# Side-chain changes in a minibinder against a WbqC-like protein

The starting design was a helical minibinder of 65 residues, modelled against a WbqC-like protein from Bacteroides.

Target sequence: MSPREPDTALLSITYLGPVQYFTKFLIHPVRIIERYDHYIKQSYRNRCNIMGANGILPLSVPVLKGQAHKTYVRDIRIDHDKKWQKLHWRSIESAYRHSPFFEFYMDEFVPFYEQKFEFLIDLNAALLEVVLSALEIDNTIRYSSKFIDVSDDDYADYREIIHPKRDLPSDPLFVPVAYQQVFAERLGFKANLSIIDLLFNEGPKARSVLEQCIALPS

Starting binder sequence: MRLRVALFKAKAKEKGMSPKERRKVLRALVEAADGPRSDDSRFRFRADDKTIEFTRKDLKRIFER

All structures and outcomes here came from computation, and none was measured in an assay.

The binder lay across a hydrophobic patch formed by target F101, F104 and P204. In its opening loop, L3 rested on target F101 and shared a backbone hydrogen bond with target P100. Its first helix set V5 and F8 against target F104, while its second contributed R22, R23, L26, R27 and V30 along the patch. Salt bridges joined binder K9, R23, R27 and D34 to target D107, E108, E136 and K205, respectively.

Each step changed the best design so far, called the incumbent, and was judged against it.

## Step 1: L3P

Replacing L3 with proline in the binder's opening loop was predicted to be deleterious. The leucine had touched target F101 and hydrogen-bonded to target P100 through its backbone, whereas the variant could not be placed reliably on the target. Proline lacks an amide hydrogen and restricts the backbone, so it may have been incompatible with the way this loop was then held. The starting design remained the incumbent.

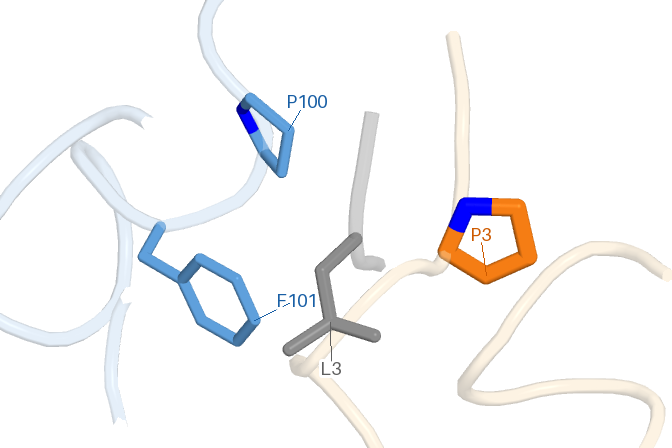
L3P, overlaid on the earlier design's pose, with the old side chain in gray, the new one in orange, and target P100 and F101 in blue. These views use one predicted model apiece and draw its polar contacts as dashes; the discussion ignores those that don't recur across predictions.

## Step 2: R23W

R23W, in the second helix, gave a predicted loss and was dropped. The arginine had lain against target F104, S133 and A134, with a hydrogen bond to S133 and a salt bridge to E108. No dependable pose emerged with tryptophan. Its large, rigid double ring may have fitted this space too poorly to repay the loss of those polar bonds.

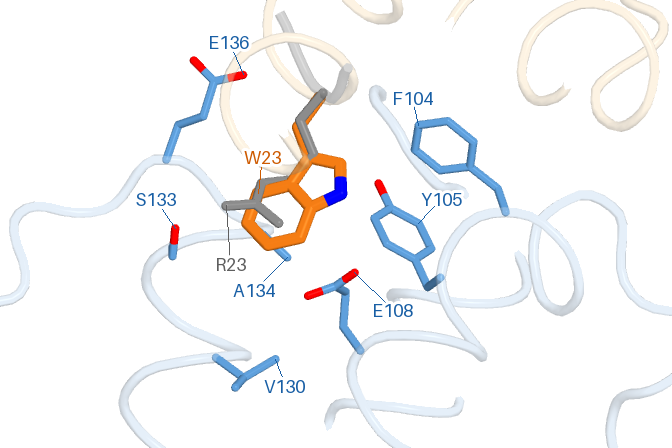
R23W among target F104, Y105, E108, S133 and A134.

## Step 3: L26Y

Tyrosine in place of L26, also in the second helix, was predicted to destabilize the complex greatly. The leucine had sat among target F101, F104 and P204, and the variant's placement was uncertain. A plausible cause was the hydroxyl group, which is costly to bury among nonpolar side chains without a hydrogen-bond partner. The incumbent stood.

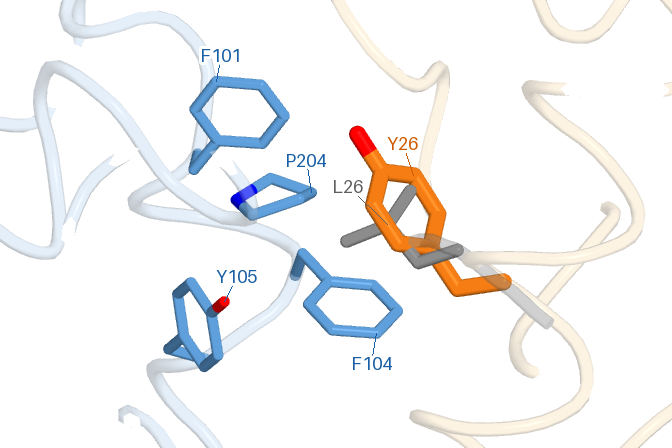
L26Y beside target F101, F104, Y105 and P204.

## Step 4: R27I and D34Q

Together, R27I and D34Q in the second helix were predicted to weaken binding, and neither was kept. Binder R27 had paired with target E136 and hydrogen-bonded to the backbone of target P204, while binder D34 had paired with target K205. Neutral replacements could not form these salt bridges, which may explain why no convincing pose was found. The cost of each change could not be separated.

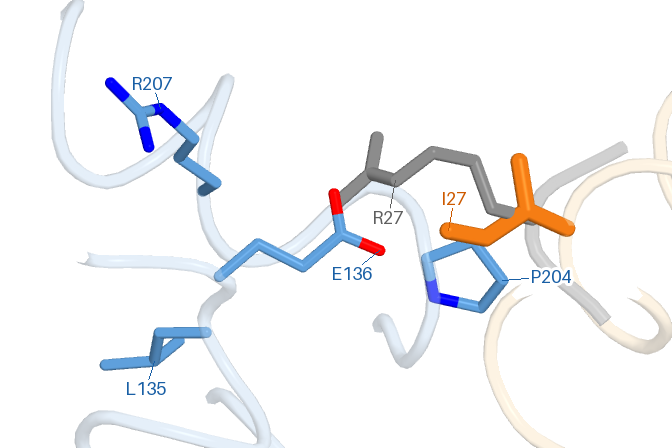
R27I near target L135, E136, P204 and R207.

## Step 5: R23F

Phenylalanine at binder position 23 was predicted to be beneficial. It gave up the arginine's polar bonds but preserved the packing against target F104, S133 and A134, and extended it to Y105 and E108. Meanwhile, binder R22 left target F104 and took over the salt bridge to target E108.

A single aromatic ring apparently suited this site better than either arginine or the bulkier tryptophan, perhaps helped by a neighbour that could inherit the charge pairing. The R23F design became the incumbent.

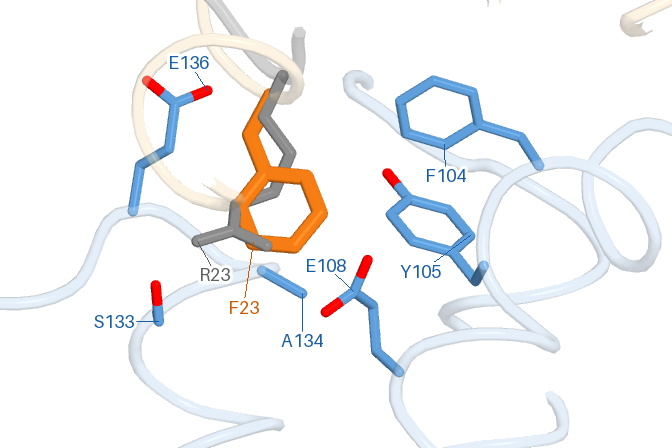
R23F with target F104, Y105, E108, S133 and A134.

## Step 6: R22K and R27N

A predicted loss followed when R22K and R27N were combined in the second helix. The lysine maintained the salt bridge to target E108. The shorter, neutral asparagine still touched target P204 but lost both the packing and the salt bridge with target E136. That made position 27 the likelier cause, although it was not tested alone. Both arginines stayed.

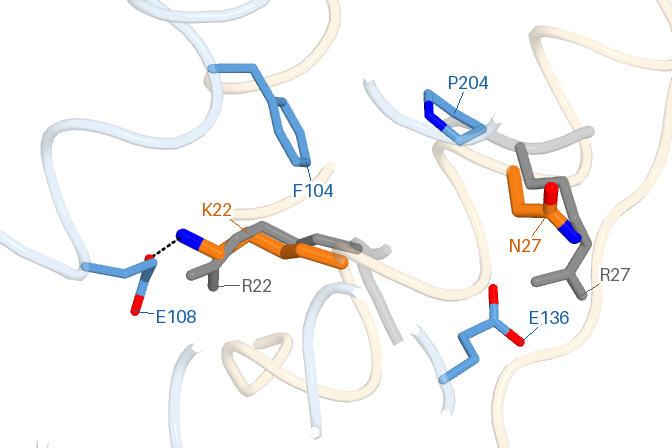
R22K and R27N with target F104, E108, E136 and P204.

## Step 7: R22M

Changing binder R22 to methionine was predicted to destabilize the complex. The salt bridge to target E108 gave way to glancing contact with target F104 and E108. Binder K9 gained packing on target F104 and a hydrogen bond to its backbone, but these evidently did not compensate. The result suggested that positive charge mattered at position 22, and the incumbent was retained.

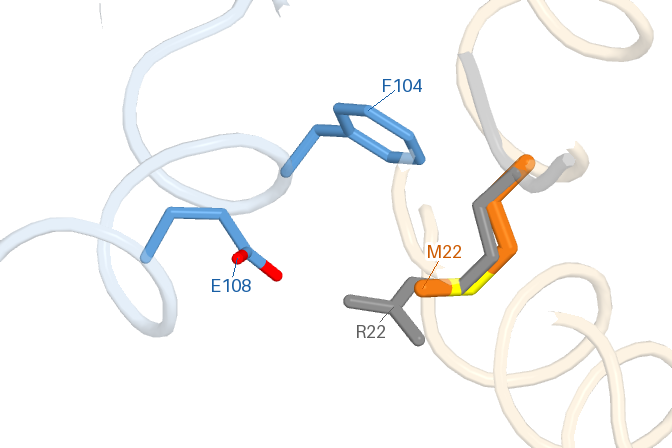
R22M next to target F104 and E108.

## Step 8: F8Y and R22L

Pairing F8Y in the first helix with R22L in the second was predicted to be strongly deleterious. Binder F8 had packed against target F104, and binder R22 had paired with target E108. The variant had no trustworthy pose and was discarded. Leucine removed the charge, and tyrosine added a polar group at a hydrophobic contact, so either or both could have been responsible.

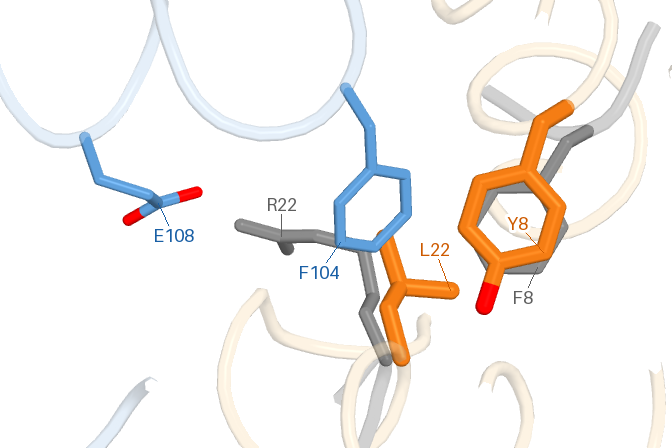
F8Y and R22L, overlaid on the earlier design's pose, with target F104 and E108.

## Step 9: L3E and L26F

L3E in the loop and L26F in the second helix produced a predicted loss. Glutamate made no lasting contact with the target, forfeiting the leucine's hold on target P100 and F101. Phenylalanine kept contact with target F101, F104 and P204, but not with Y105, which binder L26 reached in the incumbent. Binder V30 also came away from target F101.

A carboxylate is a poor partner for an aromatic face, so L3E was a reasonable suspect, though an unproven one. The pair was not carried forward.

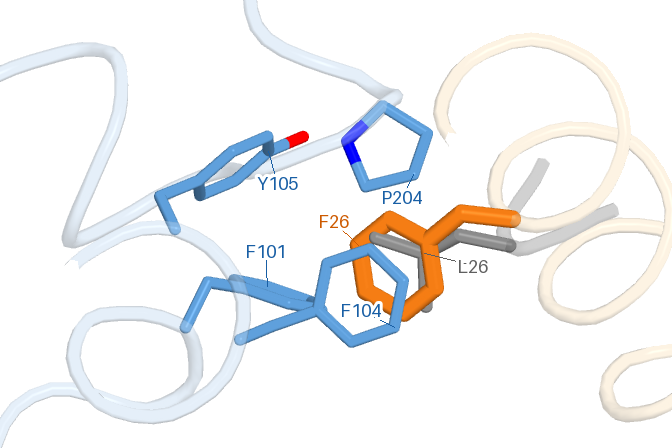
L26F among target F101, F104, Y105 and P204.

## Step 10: F23L

Leucine in place of binder F23 was predicted to weaken binding. It touched target A134 and E136, abandoning F104, Y105, E108 and S133. Binder R22 returned to target F104 and lost its salt bridge, while binder V5 gained a backbone hydrogen bond to target E103. Hydrophobicity alone therefore seemed insufficient at position 23, where the flat phenyl ring probably spanned the site better. F23 was kept.

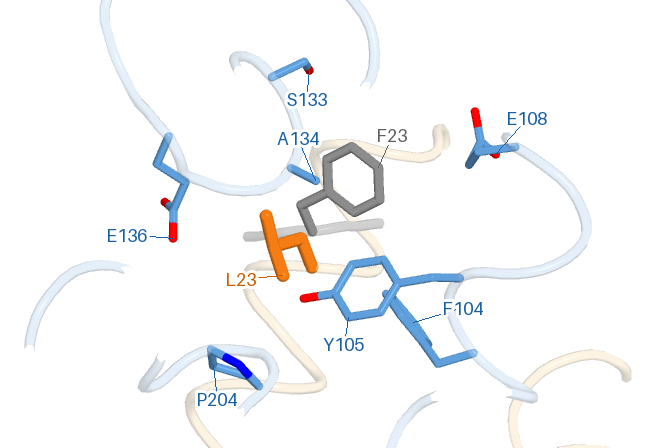
F23L with target F104, Y105, E108, S133, A134 and E136.

## Step 11: P19A and L26F

The second-helix changes P19A and L26F were together predicted to stabilize the complex. Alanine only grazed target E108, against which the proline had packed. Phenylalanine again met target F101, F104 and P204 without the leucine's contact to Y105. Elsewhere, binder K9 gained packing on target F104, binder V30 left target F101, and binder L3 lost its backbone hydrogen bond to target P100.

These contacts did not readily explain the gain. Alanine may have suited the helix, or the larger ring may have filled the aromatic patch better, but neither change was isolated. Both passed into the new incumbent, alongside F23.

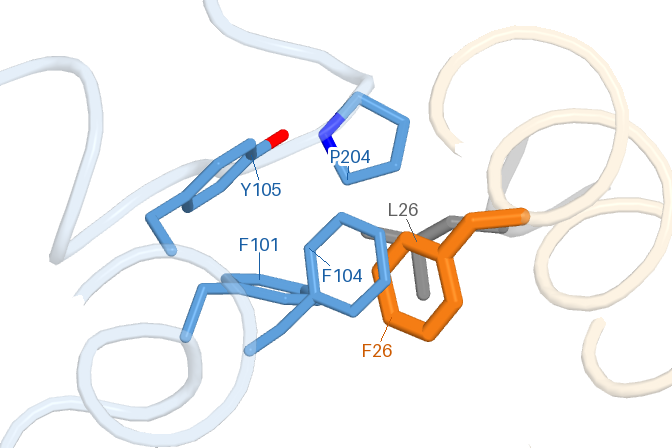
L26F beside target F101, F104, Y105 and P204.

## Step 12: F8I and V30W

Combining F8I in the first helix with V30W in the second brought a large predicted loss. Isoleucine scarcely reached target F104, the phenylalanine's former partner. Tryptophan added target F101 and K205 to the valine's contact with P204, and binder R27 gained a hydrogen bond to the backbone of that proline.

A broader footprint thus did not guarantee a better design. Losing the ring at position 8 may have outweighed the additions, though the tryptophan's bulk could also have hurt. The incumbent was unchanged.

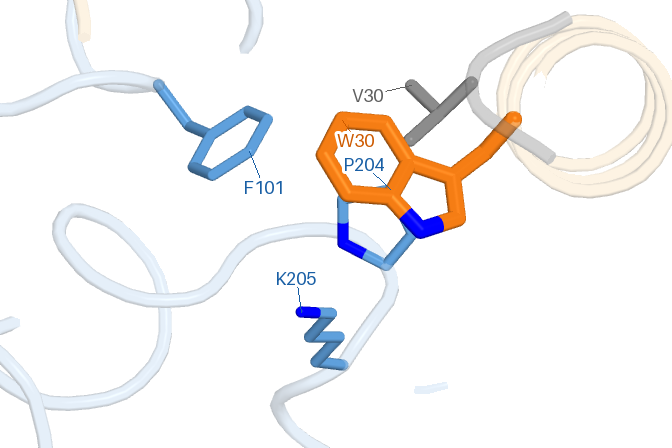
V30W against target F101, P204 and K205.

## Step 13: R2D and F26L

R2D in the loop, together with the reversion F26L, was predicted to be deleterious. The arginine had only brushed target R97 and H98. Aspartate formed a backbone hydrogen bond to target E103 but brought two negative charges close together. Leucine recovered contact with target Y105.

The surrounding packing also shifted: target F101 exchanged binder L3 for V30, and target F104 exchanged binder K9 and F23 for I62. Charge repulsion, the missing ring or both may have caused the loss, and neither change was adopted.

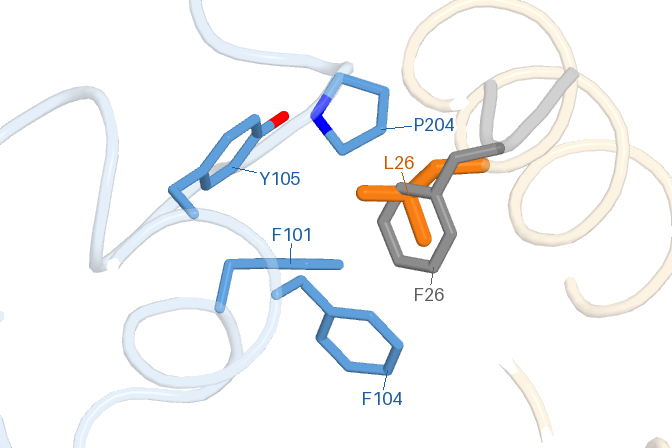
F26L with target F101, F104, Y105 and P204.

## Step 14: F8A

Trimming binder F8 to alanine was predicted to weaken binding sharply. The ring that had rested on target F104 was gone, and the variant could not be positioned with confidence. As a lone change, this showed the importance of F8 more directly than the earlier pairs had. A methyl group was presumably too small to replace the aromatic contact, and F8 stayed.

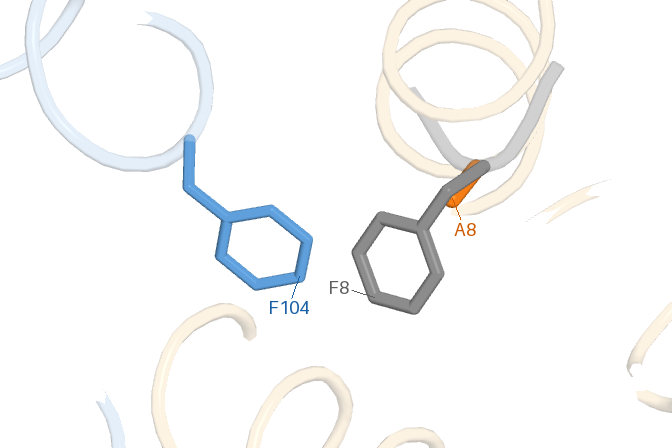
F8A opposite target F104.

## Step 15: L3P

Tried again on the current incumbent, L3P gave a predicted gain and was carried forward. The leucine had touched target P100 and F101. Proline held on to F101, while binder R2 settled against target P100.

In step 1, the same change had been made in a loop with a backbone hydrogen bond to target P100. That bond had disappeared in step 11, so proline may now have stiffened the loop without sacrificing it. The effect of a change depended on the design that received it.

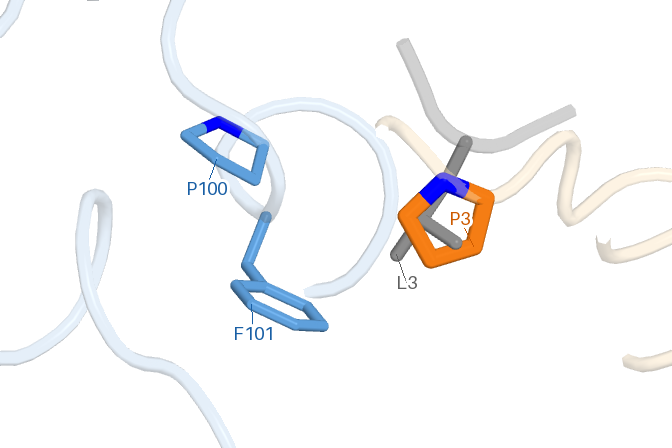
L3P beside target P100 and F101.

## Step 16: F63L

F63L, in the binder's third helix, was predicted to destabilize the complex severely and was set aside. Neither side chain made persistent contact with the target, so the interface offered no explanation. The phenylalanine may have supported the binder's own fold.

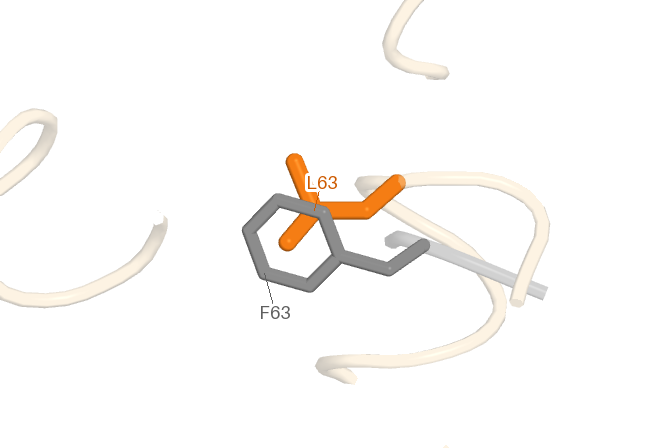
F63L, with no target residue near enough to be drawn.

## Step 17: R2K and F26Y

R2K in the loop and F26Y in the second helix led to a large predicted loss. Binder R2 had rested on target P100 and hydrogen-bonded to the backbone of target R97, while binder F26 had occupied the hydrophobic patch. The variant yielded no reliable pose and was rejected. As in step 3, a buried hydroxyl at position 26 was a plausible cause, although the lysine may have contributed.

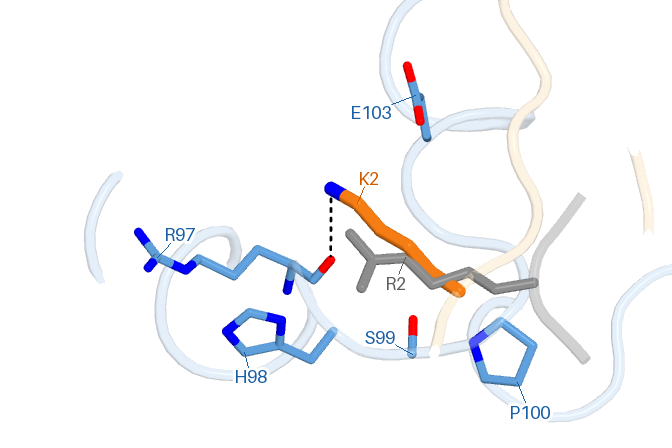
R2K near target R97, H98, S99, P100 and E103.

## The final design and what the target wants

The best design was the incumbent from step 15, which carried L3P, P19A, R23F and L26F. Its interface was modelled with confidence, and it represented a large predicted gain over the start.

Final binder sequence: MRPRVALFKAKAKEKGMSAKERFKVFRALVEAADGPRSDDSRFRFRADDKTIEFTRKDLKRIFER

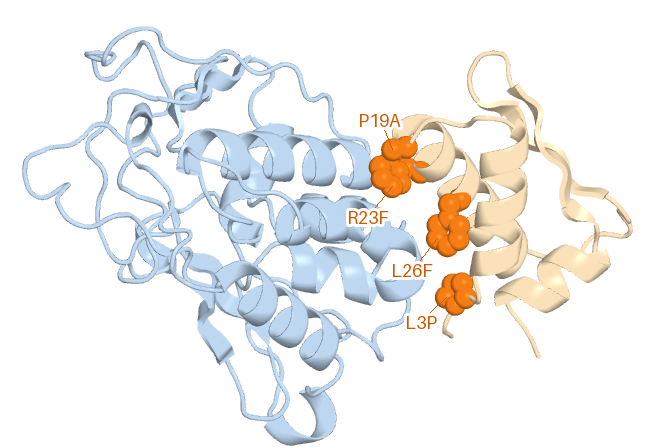
The final complex, with the target in pale blue, the binder in pale orange, and side chains that differ from the start as orange spheres.

The predictions favored phenylalanines at the centre of the interface: binder F8 on target F104, binder F23 across target F104, Y105, E108, S133 and A134, and binder F26 among target F101, F104 and P204. Around them, they favored complementary charges, with binder K9, R22, R27 and D34 facing target D107, E108, E136 and K205, respectively. Of these, R22 had the most direct support, and K9 was never varied. Binder position 3 suited a nonpolar residue against target F101, with proline preferred only in a design that had already lost the backbone bond there.

On the binder, the predictions disfavored alanine at position 8, leucine or tryptophan at 23, tyrosine at 26, and designs that neutralized R22 or R27 or put acidic residues in the opening loop, although several of these were seen only in paired changes. They also favored preserving binder F63, even though it made no steady contact with the target.